User: Here is the target, an M15 family peptidase: MVSVEIPVWRLRNGQKVAGTAHVQVLSSIANDVKEIFTEIYNGPEQFPIESVGGYNWRSNGLGSNHSSGTAIDINPDANPQIDVDSTTVLVGNKWEPGVNPYSIGRDSDVVKAFGKHGWNWGAGFSRADMMHFDY

And here is the starting antibody Fv: VH: QVQLVQSGAEVKKPGSSVKVSCKAFGGNFDIPQISWVRQAPGQGLEWMGRIITVNGIVNYAQKFQGRVTLIADKSTNTAYMELSSLRSEDTAVYYCAGVLFLFFTNAISIWGQGTMVTVSS VL: DIQMTQSPSSLSASVGDRVTITCRASQGVNKYLAWYQQKPEKAPKSLIYAANILHSGVPSRFSGSGSGTDFTLTISSLQPEDFATYYCQQSYSRVWTFGGGTKVEIK

Folding the sequences together gives this model.
């Protein structure tokens, strides 16, 4: 595992502020992860990243790809896990893309960057996981 | 409108190598990944591996690990699959396939026409 | 590797019949499941991705369902051009795998 420094936009008092964050991932994908977040940072949305986590990020042991360093969660509070009933929020808060600036929309720079690099989005899980991307 | 066009049929001897090309044509479309799938006569589809075109990262099926090499050349919009140490059971049609990110997943969306590779003494 | 088991391996049907093909994964693949159609001596054609979403240009008589380990491809009213072999494929893991195929033949 390695710690990758990534560029991020923060949202502070309604304004985008440049910053950095760190995420721990498998060393063989570290370069790819750096490229992904650089693309998001340089994208037209300037998508704000408040929280990002990789290796062993989840305390509950869900998402085996986090334990192998091949998964990333972004802004959990705004990008929930939703039960198989498609309505019950299990983790996080209501998913409101286009309304909540931290929510990851289907056509967002986030989804486009991860998809371009061969990652899948957790929106396809039986229990949809809107924060989650894995390789 | 995007098309994948593969190189022509090949006849090879056991122990040799083959390199199949797959060139993308049409529009301004940039294919994020190329997957390679083979089909022996009368048999099903067998996934061999994929390459991510922006950075060259590969994933191979374990069966082919050590014998297959995938290459993407973005300057010519061409992907290559090289299979070494050929045996008679490698006789198959080899397909390249364009992989697009659709909705939440990566999906094979565009198929090449196939390249017949025959391995015989 | 995740094993994909299709059934039946072949079936005979008449034009107008409802045809159902099943695919089972050896472990959960969520909704990361695709279906392909292949006619003899032709390249495969992509039908369905994400378990239940039709590719552009695919007739609405085709539908997919399922999540996790059990998946179904349905042709609601079989047409003459639908006699082909059908394959499922998972894209959940880094190593992708196809099912063994289901040949749909004229009765």
């Amino acid at each position: 595992m390695v710690s990758v420094e990534i560029p991020v936009w923060r949202l502070r008092n309604g304004q985008k502020v440049a910053g950095t964050a760190h995420v721990q991932v498998l060393s063989s994908i570290a370069n790819d992860v750096k490229e992904i977040f650089t693309e998001i940072y340089n994208g037209p949305e300037q998508f704000p990243i408040e929280s990002v986590g990789g290796y062993n990020w989840r305390s509950n042991g869900l998402g085996s790809n986090h334990s192998s360093g091949t998964a990333i969660d972004i802004n959990p509070d705004a990008n929930p896990q939703i039960d198989v009933d498609s309505t019950t929020v299990l983790v996080g808060n209501k998913w409101e893309p286009g309304v909540n600036p931290y929510s990851i929309g289907r056509d967002s720079d986030v989804v486009k960057a991860f998809g371009k690099h061969g990652w899948n989005w957790g929106a396809g899980f039986s229990r949809a996981d809107m924060m989650h991307f894995d390789y | 409108q995007v098309q994948l066009v593969q190189s022509g049929a090949e006849v090879k001897k056991p122990g040799s190598s083959v390199k199949v090309s797959c060139k993308a044509f049409g529009g301004n479309f940039d294919i994020p990944q190329i997957s390679w799938v083979r089909q022996a006569p009368g048999q099903g589809l067998e996934w061999m591996g994929r390459i991510i075109t922006v950075n060259g990262i590969v994933n191979y099926a374990q069966k082919f690990q050590g014998r297959v090499t995938l290459i993407a050349d973005k300057s010519t919009n061409t992907a290559y699959m090289e299979l070494s140490s050929l045996r008679s059971e490698d006789t198959a049609v080899y397909y390249c396939a364009g992989v697009l990110f659709l909705f939440f997943t990566n999906a094979i969306s565009i198929w090449g026409q196939g390249t017949m590779v025959t391995v015989s003494s | 590797d995740i094993q994909m088991t299709q059934s039946p391996s072949s079936l005979s049907a008449s034009v107008g019949d409802r045809v159902t093909i099943t695919c089972r994964a050896s472990q959960g693949v969520n909704k990361y499941l695709a279906w392909y159609q292949q006619k003899p001596e032709k390249a495969p054609k992509s039908l369905i991705y994400a378990a239940n979403i039709l590719h552009s240009g695919v007739p609405s008589r085709f539908s997919g369902s399922g999540s996790g380990t059990d998946f179904t491809l349905t042709i609601s009213s079989l047409q003459p051009e639908d006699f082909a072999t059908y394959y499922c494929q998972q894209s959940y893991s880094r190593v992708w795998t196809f099912g063994g195929g289901t040949k749909v033949e004229i009765k």

Where do they meet?

Reply: Mainly along target residues V111 to S126, a run of helix and loop, with further contacts around D32 and Y135. Antibody residues carry H: or L: for heavy or light, target residues have no prefix, and each chain is numbered sequentially. All structures and binding effects here are computed rather than measured.

User: Would you expect H:R50K, H:I52R, H:N55K and L:S91F to destabilise the complex?

Reply: Yes, severely, the predictions say. Originally, H:I52 in CDR-H2 rests against H117, H:N55 hydrogen-bonds to D32, and the L:S91 backbone bonds to N120. Larger side chains may crowd these spots, but the variant has no reliable pose to check. The starting design stays.

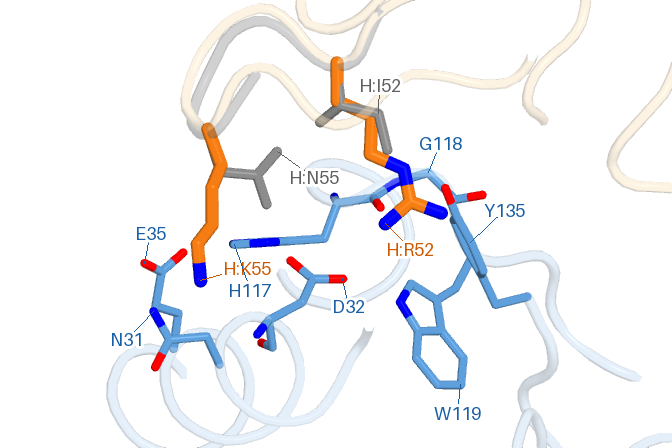
H:I52R and H:N55K overlaid on the earlier pose near D32 and H117, with old side chains gray, new ones orange and target residues blue. The close-ups each come from a single predicted structure, whose polar contacts are dashed; a bond that most other predictions lack is treated as absent in the text.

User: Do H:I52V, H:F101Y and H:F103Y weaken or strengthen binding?

Reply: They weaken predicted binding and are dropped. H:V52 still reaches H117, and H:Y103 adds contact with W121. However, H:Y101 in CDR-H3 leaves V111 and G115, and H:F104 loses its backbone bond to W121. The added hydroxyls may shift this loop on a largely nonpolar surface.

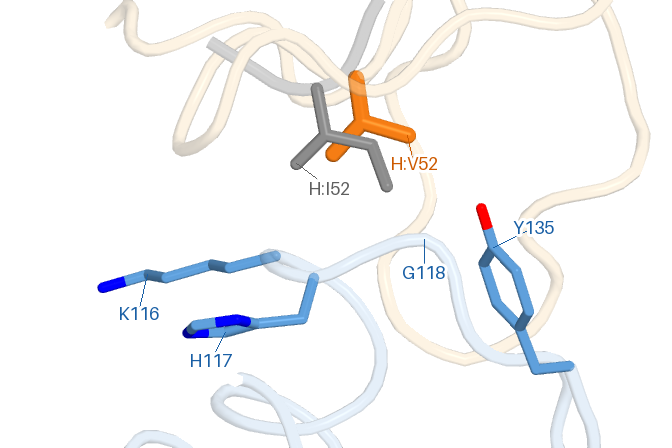
H:I52V beside H117 and G118.

User: What do H:I57R, L:N30D, L:Y32F and L:Y92R do to the grip?

Reply: They strengthen the modelled grip. H:R57 turns a nonpolar contact with D32 into a salt bridge. L:R92 in CDR-L3, where tyrosine only grazed the target, pairs with D134, lies against F125 and bonds to N120 through its backbone. L:D30 keeps the S126 bonds, while L:F32 keeps its packing but loses a bond to W121. Matching the two target acids plausibly drives the gain. All four carry forward.

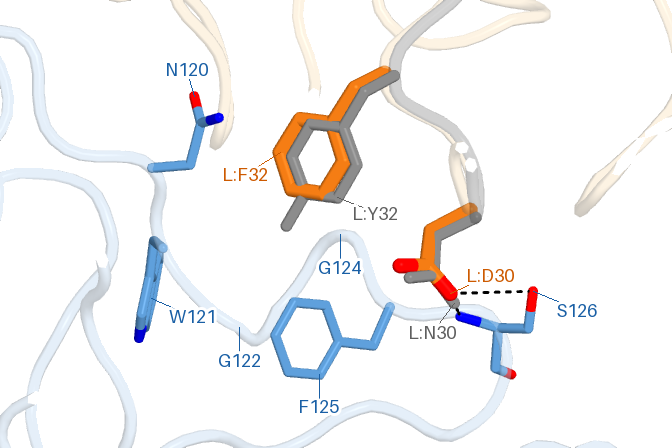
L:Y32F and L:N30D near W121, F125 and S126.

User: Rate H:I52R, H:N55L, L:D30I and L:S91I as positive, negative or null for affinity.

Reply: Strongly negative, by prediction, so they are discarded. No dependable pose emerges. Leucine and isoleucine cannot supply the side-chain hydrogen bonds that H:N55 now makes to E35 and L:D30 to S126, and arginine may fit poorly beside H117.

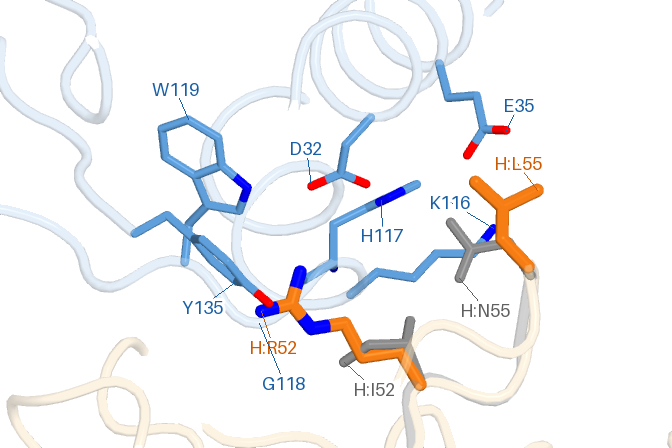
H:I52R and H:N55L overlaid on the earlier pose near E35 and H117.

User: Do H:P32S, H:V58T and H:F104Y leave binding unchanged?

Reply: No, computed binding goes down, and none is kept. H:S32 still meets K116, and position H:58 makes no lasting contact either way. H:Y104 gains R106 but loses G124 and the backbone bond to W121, suggesting that the extra hydroxyl displaces this part of CDR-H3.

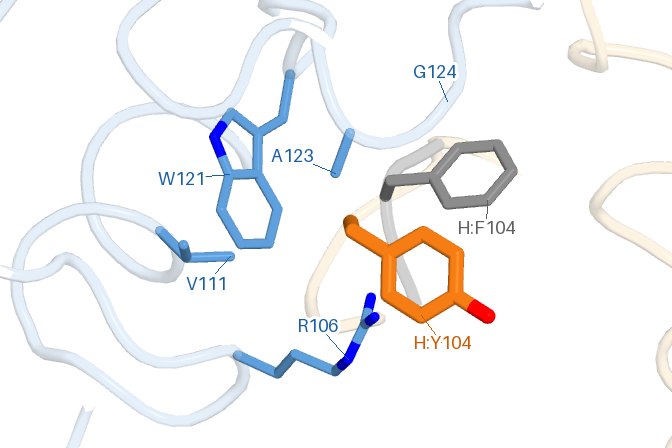
H:F104Y among R106, W121, A123 and G124.

User: How does a variant with H:F103H, L:D30S and L:R92K stack up against the best design so far?

Reply: Far behind on predicted binding. H:H103 loses contact with R106, and L:S30 loses the S126 bonds. L:K92 retains the backbone bond to N120 but neither the D134 salt bridge nor the F125 contact. Positive charge alone seems insufficient there; arginine's broad, flat end may serve both partners.

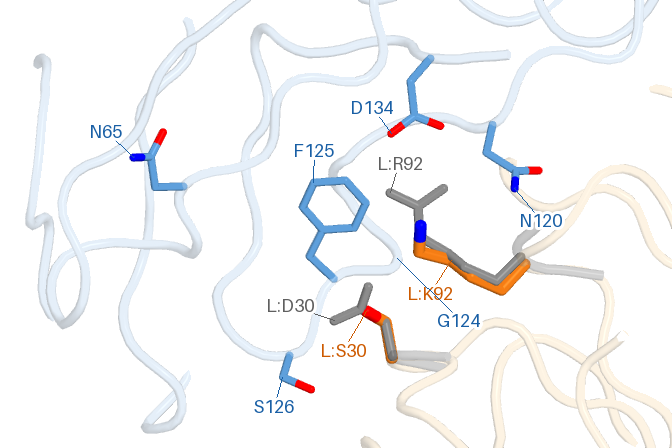
L:R92K and L:D30S near F125, S126 and D134.

User: Would H:T53L, H:N55S and H:F103G destabilise the complex?

Reply: No, it is predicted to be more stable, and this becomes the best design so far. The contacts do not readily explain why. Position H:53 stays off the target, H:S55 gives up the E35 bond, and H:G103 gives up R106, although H:I52 gains contact with G118. Glycine might let CDR-H3 settle with less strain.

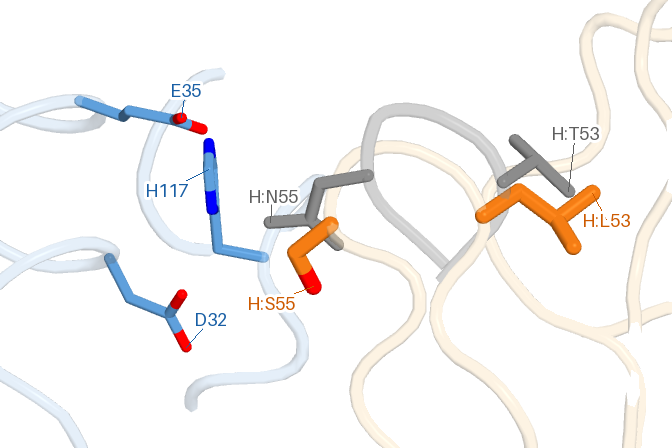
H:N55S and H:T53L, with D32, E35 and H117.

User: Do H:S55T, H:T105V, L:D30N and L:K31N weaken or strengthen binding?

Reply: They weaken it in the model and are set aside. H:V105 has threonine's shape but lacks the hydroxyl that bonds to N120. In CDR-L1, L:N30 holds only the backbone of S126, while L:N31 still bonds to G124. H:T55 merely brushes the target. The lost hydrogen bonds may outweigh new ones from H:R50 and H:N106.

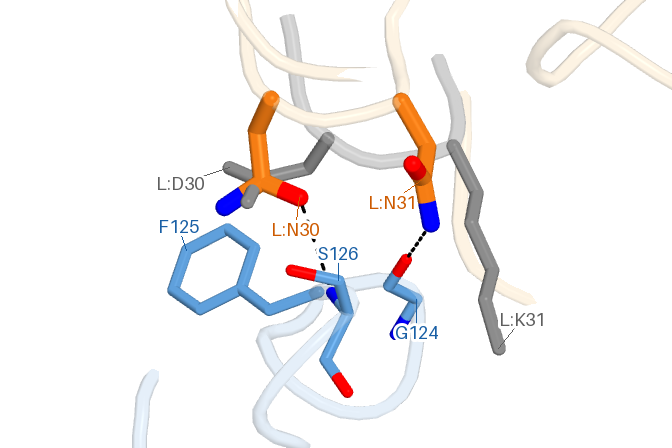
L:D30N and L:K31N along G124, F125 and S126.

User: Do H:V54I, H:F101Y, H:F104L and L:R92Q loosen or tighten the grip?

Reply: They loosen the predicted grip, so the design stands. H:I54 and H:Y101 preserve their predecessors' contacts. H:L104, however, loses A123, G124 and the W121 backbone bond, and neutral L:Q92 loses D134 and F125. Those two replacements are the likelier causes.

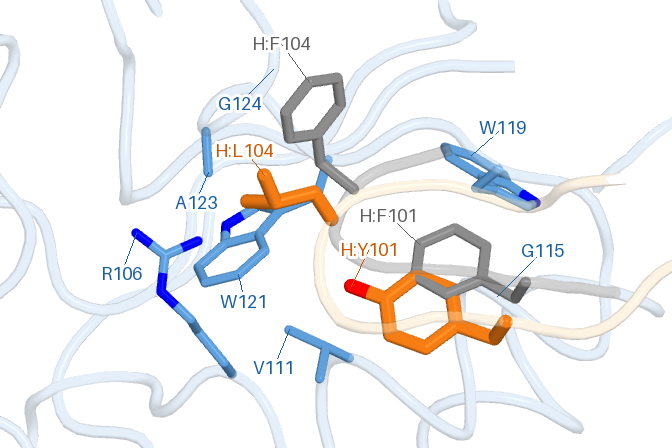
H:F104L and H:F101Y near V111, G115 and W121.

User: Are H:V54L, H:G103D and L:K31E positive, negative or null for affinity?

Reply: Negative, as computed, and they are not retained. H:D103 gains a salt bridge to R106, and L:E31 keeps the backbone bond to G124. But H:L54 loses valine's contact with K116, and H:I52 leaves G118. The new charge pair apparently cannot offset the round's other effects.

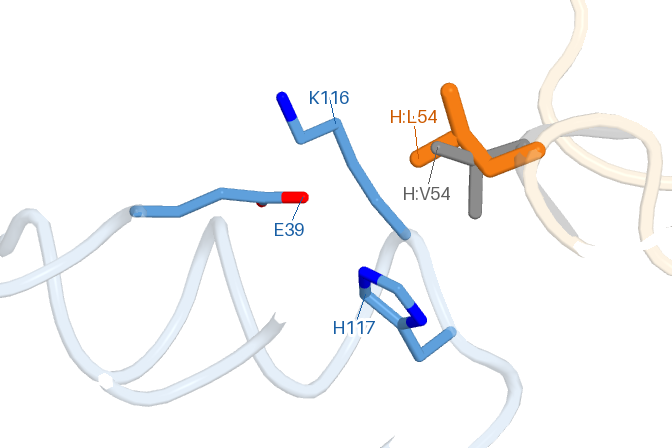
H:V54L beside K116 and H117.

User: Is binding unchanged by H:T105Q, H:N106H and L:D30F?

Reply: No, it is expected to fall, so they are dropped. H:H106 adds contacts at G115 and G118, but H:Q105 loses its N120 bond, as do the backbones of L:S91 and L:R92. L:F30 still meets F125 but no longer bonds to S126. Disrupting the polar network around N120 probably contributes.

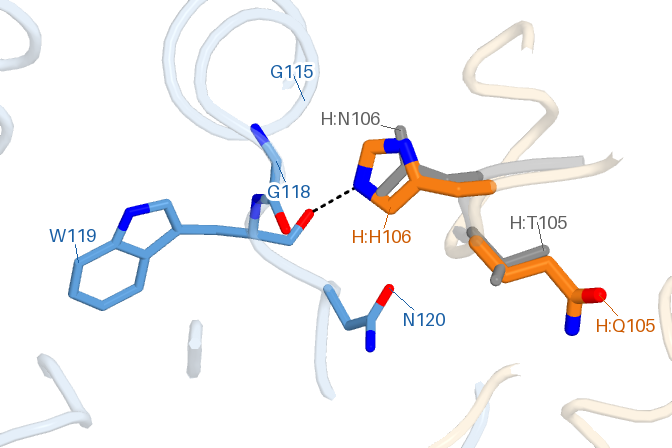
H:N106H and H:T105Q near G118, W119 and N120.

User: Where do H:Q33K, H:T105E, L:F32L and L:S91G stand against the best design so far?

Reply: Far behind in modelled binding. H:E105, L:L32 and L:G91 each lose a hold on N120, and leucine also lacks the ring's contact with F125. H:K33 remains peripheral. H:F101 leaves its patch and H:F104 loses its backbone bond, suggesting that the disturbance spreads through CDR-H3.

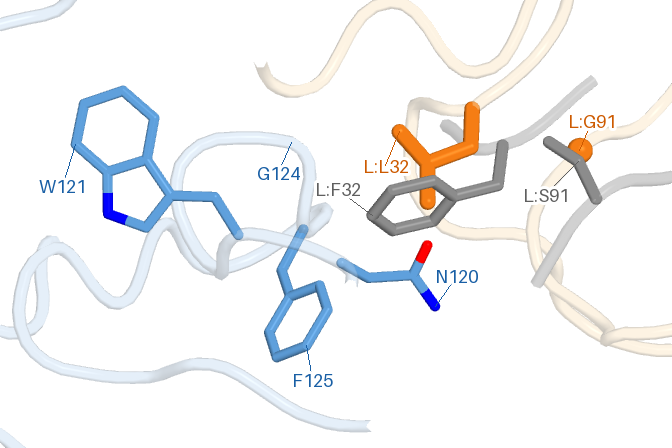
L:F32L and L:S91G near N120, G124 and F125.

User: Would you expect H:P32Q, H:R50Y, H:G103V and L:D30L to destabilise the complex?

Reply: Yes, a large destabilisation is predicted, and none carries forward. The three heavy-chain positions previously only skimmed the target, whereas L:D30 made S126 bonds that a leucine side chain cannot. Without a trustworthy pose, the cause remains uncertain.

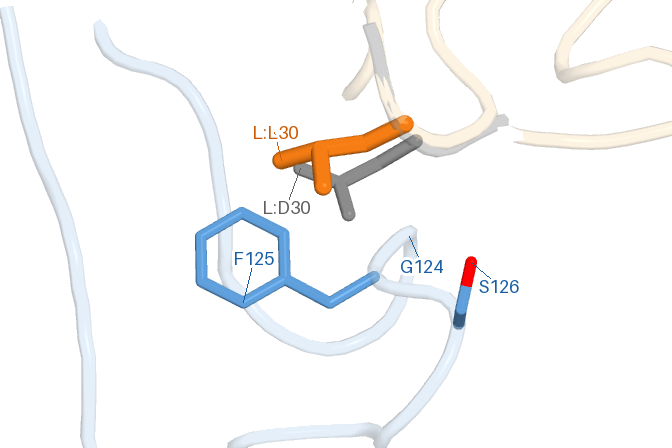
L:D30L, with G124, F125 and S126.

User: Do H:N59D, H:F101W, H:T105D and L:R92I weaken or strengthen binding?

Reply: They greatly weaken predicted binding and are discarded. H:D59 keeps the Y135 bond, and the larger H:W101 additionally reaches W121. Yet H:D105 loses the N120 bond, L:I92 loses D134 and F125, and H:F104 loses its backbone bond. Extra aromatic surface seems a poor trade for these interactions.

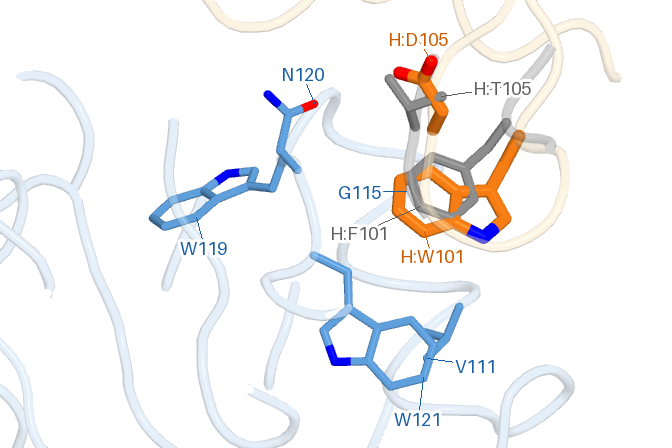
H:F101W and H:T105D near V111, N120 and W121.

User: How does the grip respond to H:R50I, H:F104I and L:R92N?

Reply: It weakens sharply in the model, so the design stands. H:I104 keeps the W121 backbone bond but loses the ring's packing against W121, A123 and G124. The short L:N92 loses D134, F125 and the N120 bond, and H:I50 gives up arginine's faint contacts. These smaller side chains probably leave the interface underfilled.

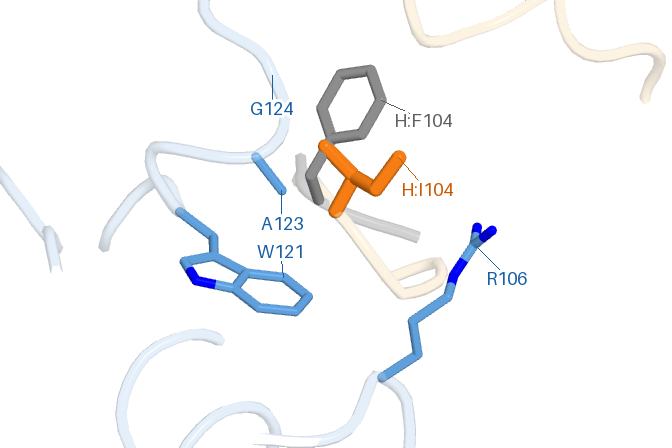
H:F104I beside W121, A123 and G124.

User: Rate H:R50E, H:F101L and L:D30L for affinity.

Reply: Strongly negative, the predictions indicate, and they are not kept. H:L101 touches G115 but no longer V111, L:L30 loses the S126 bonds, and L:R92 slips off F125. H:E50 loses only marginal contacts, though its reversed charge might matter too.

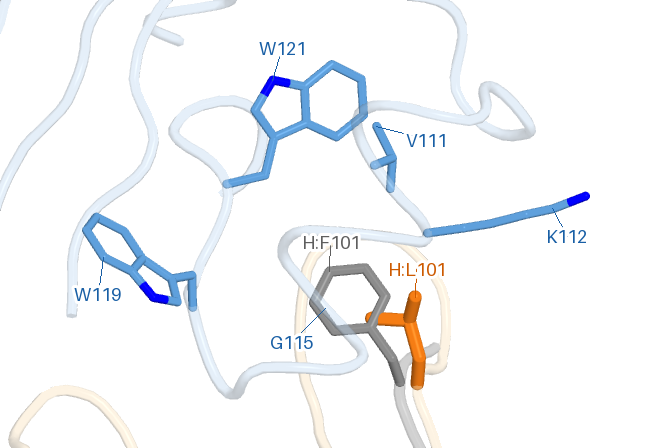
H:F101L near V111 and G115.

User: Which design is best overall?

Reply: The one combining H:T53L, H:N55S, H:I57R, H:F103G, L:N30D, L:Y32F and L:Y92R, which is predicted to bind far better than the start: VH: QVQLVQSGAEVKKPGSSVKVSCKAFGGNFDIPQISWVRQAPGQGLEWMGRIILVSGRVNYAQKFQGRVTLIADKSTNTAYMELSSLRSEDTAVYYCAGVLFLGFTNAISIWGQGTMVTVSS VL: DIQMTQSPSSLSASVGDRVTITCRASQGVDKFLAWYQQKPEKAPKSLIYAANILHSGVPSRFSGSGSGTDFTLTISSLQPEDFATYYCQQSRSRVWTFGGGTKVEIK

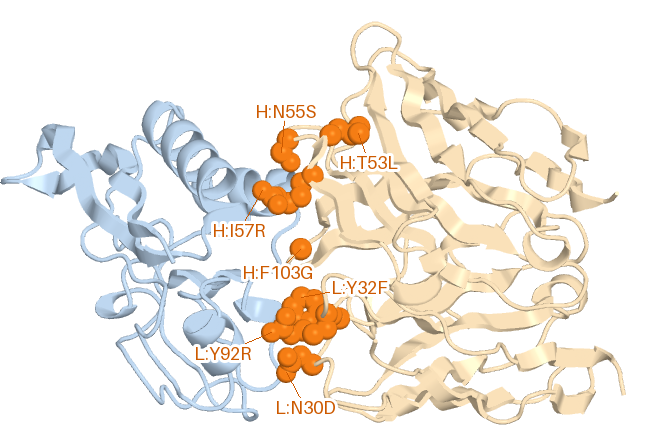
The final complex, with the target pale blue, the binder pale orange and side chains that differ from the start as orange spheres.

User: What does this target want from a binder?

Reply: Every round combines replacements, so individual preferences are inferred. The predictions favor arginines at H:57 and L:92, facing D32 and D134. They favor phenylalanine at H:101 against V111 and G115 and at H:104 against W121, plus an aromatic ring at L:32 beside F125. Small polar residues suit the target's loops: H:T105 and L:S91 at N120, H:N106 at W119, and L:D30 at S126. Compact nonpolar H:I52 and H:V54 cover H117, while H:103 can do without a side chain.

The predictions disfavor combinations that break the N120 or S126 hydrogen bonds, alter H:F104, replace L:R92 even with lysine, or put bulkier residues at H:52 and L:91. They also favor leaving H:R50 alone: its contacts are faint, yet every variant replacing it fares far worse.